Target, a peroxiredoxin: MAEKCGIICNGTEPKNVYPTFIIGSTAASLGYEVVLFFIPGGGKAMEKGFLEEMSKAHENMPDLLDMLEAIKETGGKILTCELVTKLGIVKKEDLRDDTRIVSAAEFLGEIAGADITFAF

Starting binder, a 68-residue minibinder: DKNREEFRKLIDDFKSGKVSREEAIKRLKELIKKEKDIKFKFKMYGALIAISGSNEAVQELIDFILSQ

Modelled complex:
């Protein structure tokens, strides 16, 4: 049975975004079921162009887009809290296509039974 | 290449059960100390954290991010 790794991202600085993707993509490569959840403080990380700009600005760091794709290739879930759009932090049409808007209750259902969790 | 190949073999051995979680953690820490490629070192940190759940390893990763 696959172990499950849940990661909450509540910030948009490198210290929030990079651990989310580094741990998430590596857990995916180890066979974990990975669930990422972006809440209001981290919601702008899911805006179109954000990860691309951050990756470009930090060439010494692993490529955020490569890590995102690695997570997606394993069936990992990239979730964004509905409050991110309801509070006007990111317009729904401006969210990247590979994230799904969910409620906190939906997220809790997705992460239920997680073997390891992190928040950044 | 040699360090990264050792890392890949260690991960395969851990996933197959040839190496215990405790032994994998120990060897990962040694590989991280030796790794000179910044990007690959981040991957090693990710593996250590995912396997161990160590708050200390998380802090080390954050410190490493901030030093870049």
């Amino acid at each position: 049975m696959a172990e499950k790794c849940g990661i909450i991202c509540n910030g948009t600085e490198p210290k929030n975004v990079y651990p989310t993707f580094i741990i998430g993509s590596t857990a995916a490569s180890l066979g974990y079921e990975v669930v990422l959840f972006f809440i209001p403080g981290g919601g702008k990380a899911m805006e179109k162009g954000f990860l691309e700009e951050m990756s470009k600005a930090h060439e010494n760091m692993p490529d955020l887009l490569d890590m995102l794709e690695a997570i997606k290739e394993t069936g990992g879930k990239i979730l964004t809290c509905e409050l991110v759009t309801k509070l006007g932090i990111v317009k729904k049409e401006d969210l990247r296509d590979d994230t799904r808007i969910v409620s906190a209750a939906e997220f809790l259902g997705e992460i239920a039974g997680a073997d390891i969790t992190f928040a950044f | 290449d040699k360090n990264r190949e050792e890392f890949r073999k260690l991960i395969d051995d851990f996933k197959s059960g040839k190496v215990s979680r405790e032994e994998a953690i120990k060897r990962l820490k040694e590989l991280i100390k030796k790794e000179k490629d910044i990007k690959f070192k981040f991957k090693m940190y990710g593996a250590l954290i995912a396997i161990s759940g160590s708050n200390e390893a998380v802090q080390e990763l954050i410190d490493f991010i901030l030093s870049q």

The site was largely hydrophobic, comprising helical target residues from Pro14 to Leu30, strand residues Ile116 and Phe118, and loops bearing Tyr32, Glu59 to Pro62, and Phe120. The binder met it mainly through helices 3 and 4. All structures and binding changes came from a prediction model, and none was measured.

## Mutant 1

Phenylalanine 42 to asparagine was combined with glutamine 68 to alanine. Both original residues touched target Met61, and the phenylalanine also met Ile22 and Pro62. Predicted binding dropped sharply. Asn42 lost target Met61, while Ala68 formed a backbone hydrogen bond to target Asn60. Removing an aromatic ring from a hydrophobic patch probably outweighed that bond.

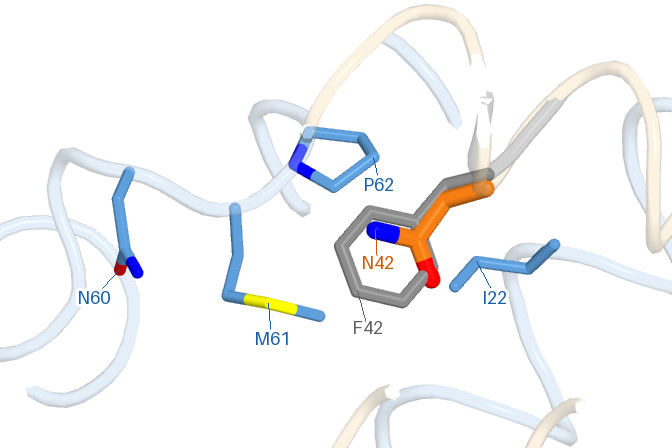
Phenylalanine 42 to asparagine near target Ile22, Met61 and Pro62, with the old side chain gray, the new orange and target residues blue. Only one of the repeated predictions is pictured each time, with dashes for its possible hydrogen bonds; the text follows the consensus of the predictions, so the two can differ.

## Mutant 2

Phenylalanine 42 to histidine accompanied glycine 46 to isoleucine. The phenylalanine contacted target Ile22, Met61 and Pro62; the glycine grazed Ile22 and Thr26. Modelled binding was far weaker than the incumbent's. No reliable pose emerged, perhaps because histidine was too polar or isoleucine crowded the target helix.

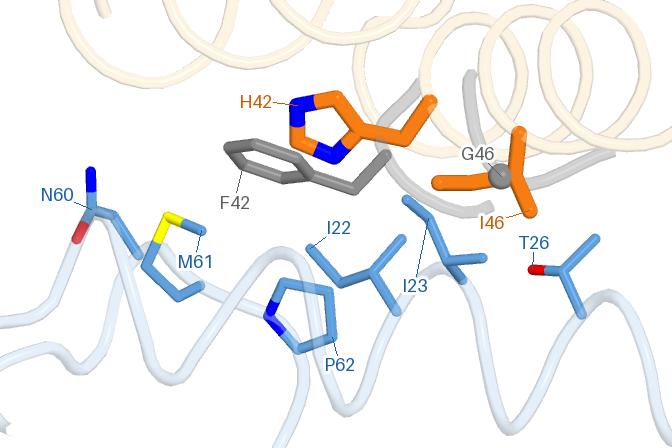
Phenylalanine 42 to histidine and glycine 46 to isoleucine near target Ile22, Thr26 and Met61.

## Mutant 3

The substitutions were lysine 15 to phenylalanine and alanine 47 to leucine. The lysine hydrogen-bonded to the target's Ser29 backbone and touched Leu30; the alanine skimmed Thr26 and Leu30. Predicted affinity worsened greatly. The binder could not be placed with confidence. Phenylalanine's side chain cannot donate that bond, and leucine may have been too large.

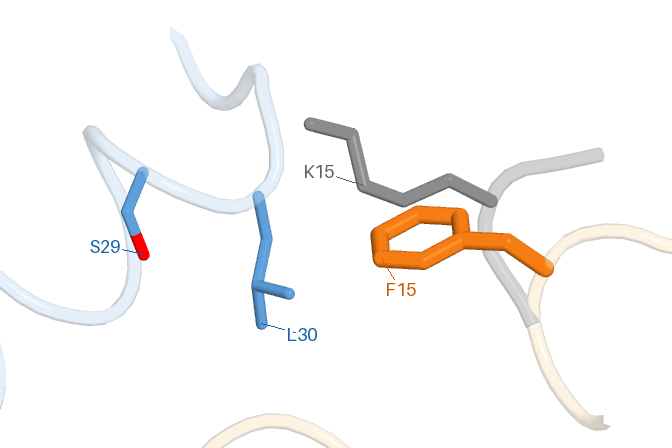
Lysine 15 to phenylalanine beside target Ser29 and Leu30.

## Mutant 4

Isoleucine 49 to proline altered a helix 3 residue resting against target Ile23 and Phe118. It was predicted to lose heavily to the incumbent. Proline kept both partners, but binder Lys39, Ile51 and Ile65 lost contacts, suggesting that it distorted the helix.

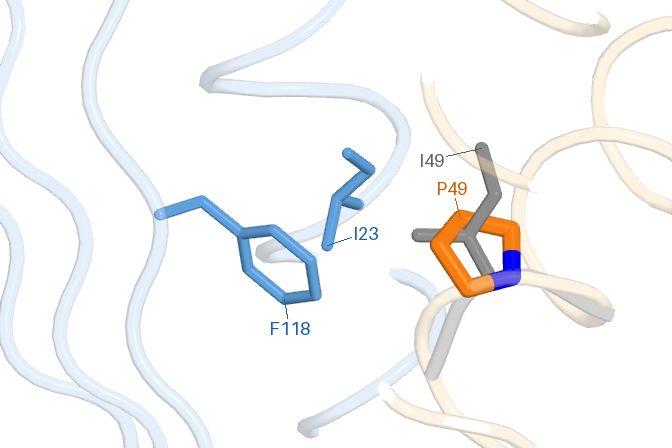
Isoleucine 49 to proline beside target Ile23 and Phe118.

## Mutant 5

Isoleucine 11 to leucine was paired with alanine 47 to lysine. The isoleucine lay against target Leu30, which the alanine brushed along with Thr26. Computed binding fell steeply. The pose was uncertain, plausibly because a long, charged lysine fitted poorly there.

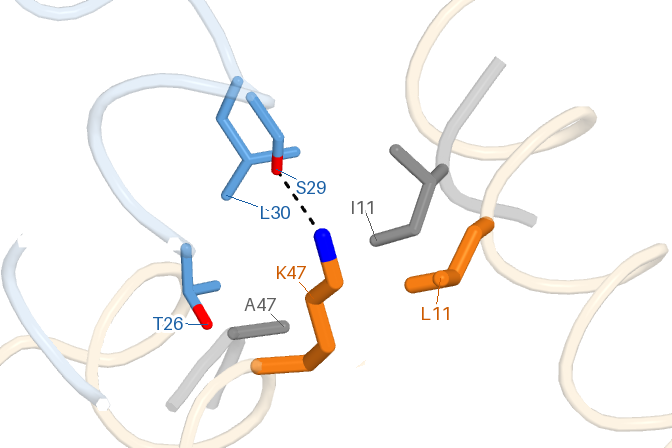
Isoleucine 11 to leucine and alanine 47 to lysine near target Thr26, Ser29 and Leu30.

## Mutant 6

Lysine 43 to glutamine accompanied alanine 50 to glutamine. The lysine grazed target Thr26; the alanine touched Ala27 and made a backbone hydrogen bond to Tyr32. Predicted binding was much weaker than the incumbent's. Gln50 hydrogen-bonded to the target's Ile23 backbone and contacted Ala27, Leu30 and Tyr32, while binder Arg21 lost its salt bridge to target Glu3. Burying an amide among hydrophobic residues may have been costly.

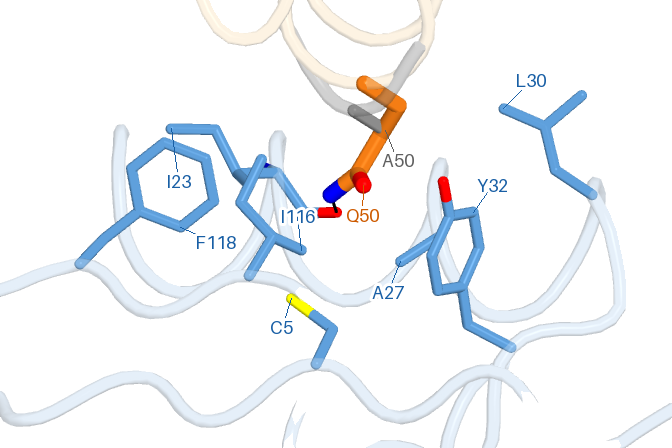
Alanine 50 to glutamine among target Ile23, Ala27, Leu30 and Tyr32.

## Mutant 7

Threonine entered helix 4 through valine 58 to threonine, replacing a contact with target Phe118 and Phe120. Predicted affinity improved, and this mutant became the incumbent. Thr58 retained only Phe120, so the contacts did not explain the gain.

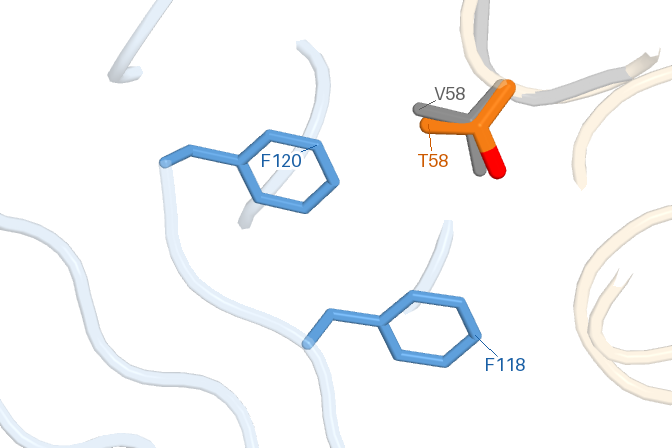
Valine 58 to threonine beside target Phe118 and Phe120.

## Mutant 8

Lysine 39 to tyrosine was combined with glycine 46 to phenylalanine. The lysine hydrogen-bonded to the target's Glu59 backbone and touched Asn60 and Met61; the glycine skimmed Ile22 and Thr26. The pair was predicted to lose by a wide margin. Tyr39 met only target Pro62, while Phe46 reached a broad patch including Ile23, Tyr32 and Phe118. The pose shifted and binder Ile11 and Lys15 disengaged, suggesting that the ring gained contacts by displacing the binder.

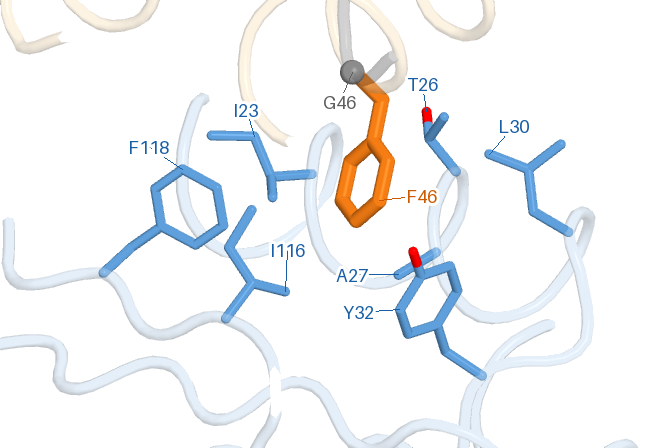
Glycine 46 to phenylalanine near target Ile23, Thr26, Tyr32 and Phe118, with the old binder superposed on the new pose.

## Mutant 9

Alanine 50 to valine came with asparagine 55 to aspartate. The alanine engaged target Ala27 and Tyr32; the asparagine had no stable partner. Computed binding rose, and both substitutions were carried forward. Val50 nestled against target Ala27, Leu30 and Tyr32, although the backbone hydrogen bond and binder Arg21's salt bridge disappeared. A compact hydrophobic group probably suited this pocket, but its effect was not separated from that of Asp55, which made no lasting contact.

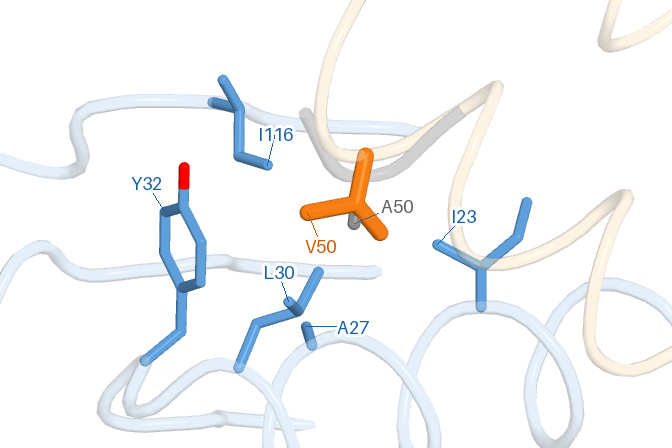
Alanine 50 to valine among target Ala27, Leu30 and Tyr32.

## Mutant 10

Phenylalanine 14 to tyrosine accompanied alanine 47 to threonine. The phenylalanine had no persistent target contact, and the alanine grazed target Thr26. Modelled binding was about as strong as in the incumbent, which was retained. Thr47 also brushed target Leu30, which binder Ile11 released. Tyr14 remained uninvolved, so the interface apparently changed little.

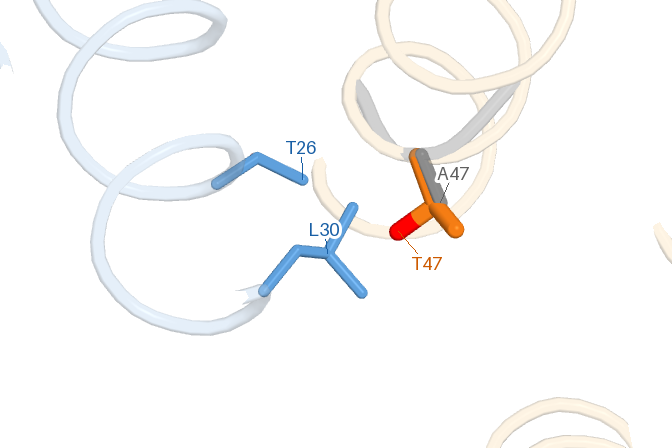
Alanine 47 to threonine near target Thr26 and Leu30.

## Mutant 11

Alanine 47 to threonine was tested alone, again replacing a light contact with target Thr26. Predicted affinity was roughly maintained, leaving the incumbent unchanged. Thr47 skimmed target Thr26 and Leu30, while binder Ile11 and Lys15 lost their contacts. The position seemed to tolerate a small side chain, and those helix 1 contacts appeared dispensable here.

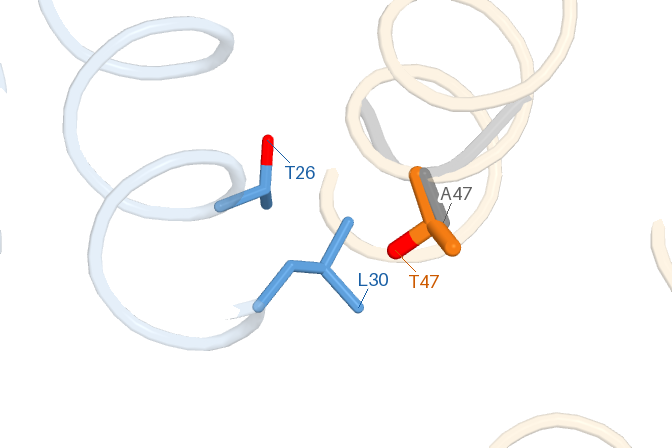
Alanine 47 to threonine, on its own, beside target Thr26 and Leu30.

## Mutant 12

Isoleucine 38 to valine was paired with glycine 53 to asparagine. The isoleucine grazed target Asn60; the glycine, in a loop, had no regular partner. The pair was predicted to beat the incumbent and replaced it. Val38 stayed marginal, whereas Asn53 reached target Ile116. Binder Val50, Ile62 and Leu66 gained target Thr26, Pro19 and Lys15, respectively, although binder Ile11 and Ile65 each lost a contact. The wider footprint may explain the gain.

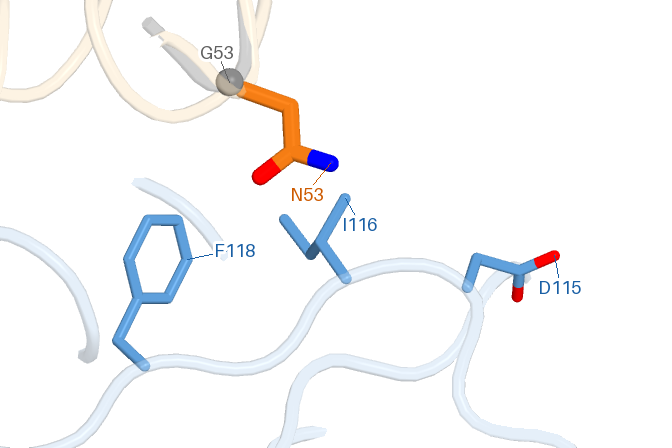
Glycine 53 to asparagine near target Asp115, Ile116 and Phe118.

## Mutant 13

Lysine 39 to asparagine accompanied isoleucine 51 to phenylalanine. The lysine engaged target Glu59, Asn60 and Met61; the isoleucine only brushed Leu30. Predicted binding dropped. Phe51 sat more firmly against target Leu30, but Asn39 merely skimmed the target loop, probably being too short to hydrogen-bond to Glu59.

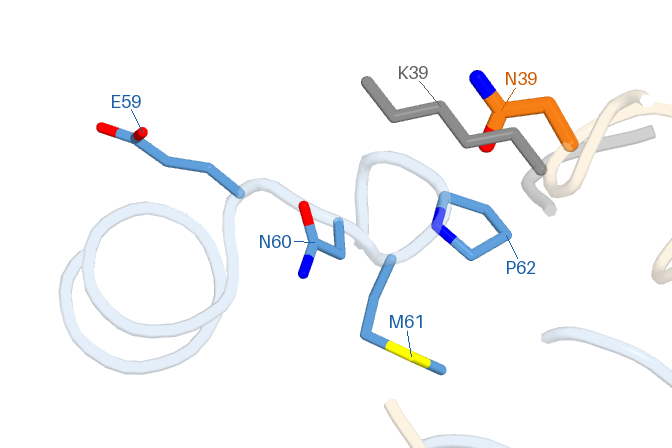
Lysine 39 to asparagine beside target Glu59, Asn60, Met61 and Pro62.

## Mutant 14

The substitutions were asparagine 53 to lysine and isoleucine 65 to lysine. The asparagine touched target Ile116, and the isoleucine met Pro14, Pro19 and Met61. Modelled binding was far weaker than the incumbent's. No dependable pose was found, possibly because Lys65 brought a charge into a hydrophobic cluster, though Lys53 may have contributed.

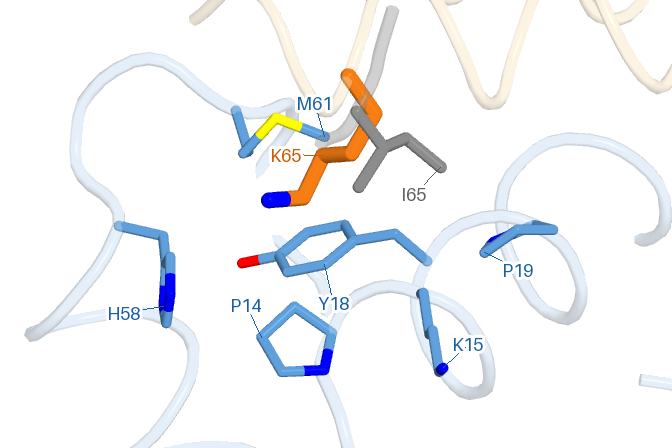
Isoleucine 65 to lysine among target Pro14, Tyr18, Pro19 and Met61.

## Mutant 15

Isoleucine 49 to arginine was combined with leucine 66 to isoleucine. The former residue contacted target Ile23 and Phe118, the latter target Lys15. Predicted affinity worsened markedly. Arg49 kept both partners, but Ile66 disengaged, and binder Ile62, Ile65 and Gln68 lost interactions. Arginine's charge was probably ill-suited to these nonpolar neighbours.

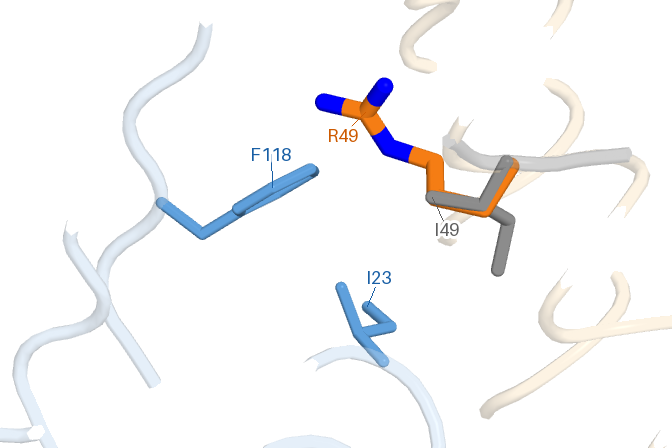
Isoleucine 49 to arginine beside target Ile23 and Phe118.

## Mutant 16

Valine 38 to proline accompanied isoleucine 49 to valine. The original valine grazed target Asn60; the isoleucine met Ile23 and Phe118. The pair was predicted roughly to tie with the incumbent, which stood. Both positions kept their contacts. Valine preserved hydrophobicity at 49, and proline was perhaps tolerated at 38 because it lay near the helix's start.

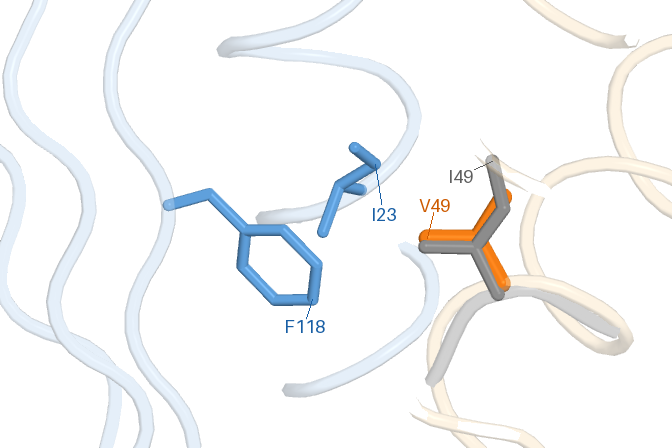
Isoleucine 49 to valine beside target Ile23 and Phe118.

## Final design and target preferences

The best design was mutant 12: DKNREEFRKLIDDFKSGKVSREEAIKRLKELIKKEKDVKFKFKMYGALIVISNSDEATQELIDFILSQ

It carried isoleucine 38 to valine, alanine 50 to valine, glycine 53 to asparagine, asparagine 55 to aspartate and valine 58 to threonine. Its interface was confidently modelled, and its predicted binding far exceeded the starting binder's.

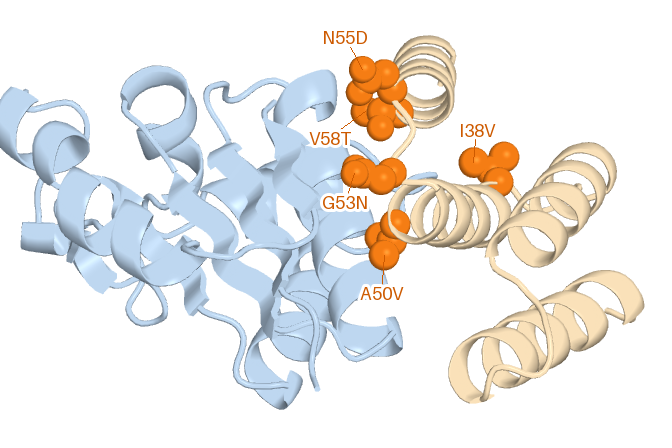
The final complex, with the target pale blue, the binder pale orange and side chains differing from the start as orange spheres.

The predictions favored a hydrophobic centre on the binder: Phe42 against target Ile22, Met61 and Pro62; isoleucine or valine at 49 against Ile23 and Phe118; and Val50 against Ala27, Leu30 and Tyr32. Binder Ile65, with the untested Leu61 and Ile62, covered the surface around target Pro19. At the edges, they favored polar binder residues: Lys39 reaching the target's Glu59 backbone, Asn53 beside Ile116 and Thr58 beside Phe120.

They disfavored bulk at binder positions 46 and 47, proline at 49, and polar or charged side chains at 42, 49, 50 and 65. Apart from proline 49 and threonine 58, these preferences rested largely on paired substitutions and remained inferences.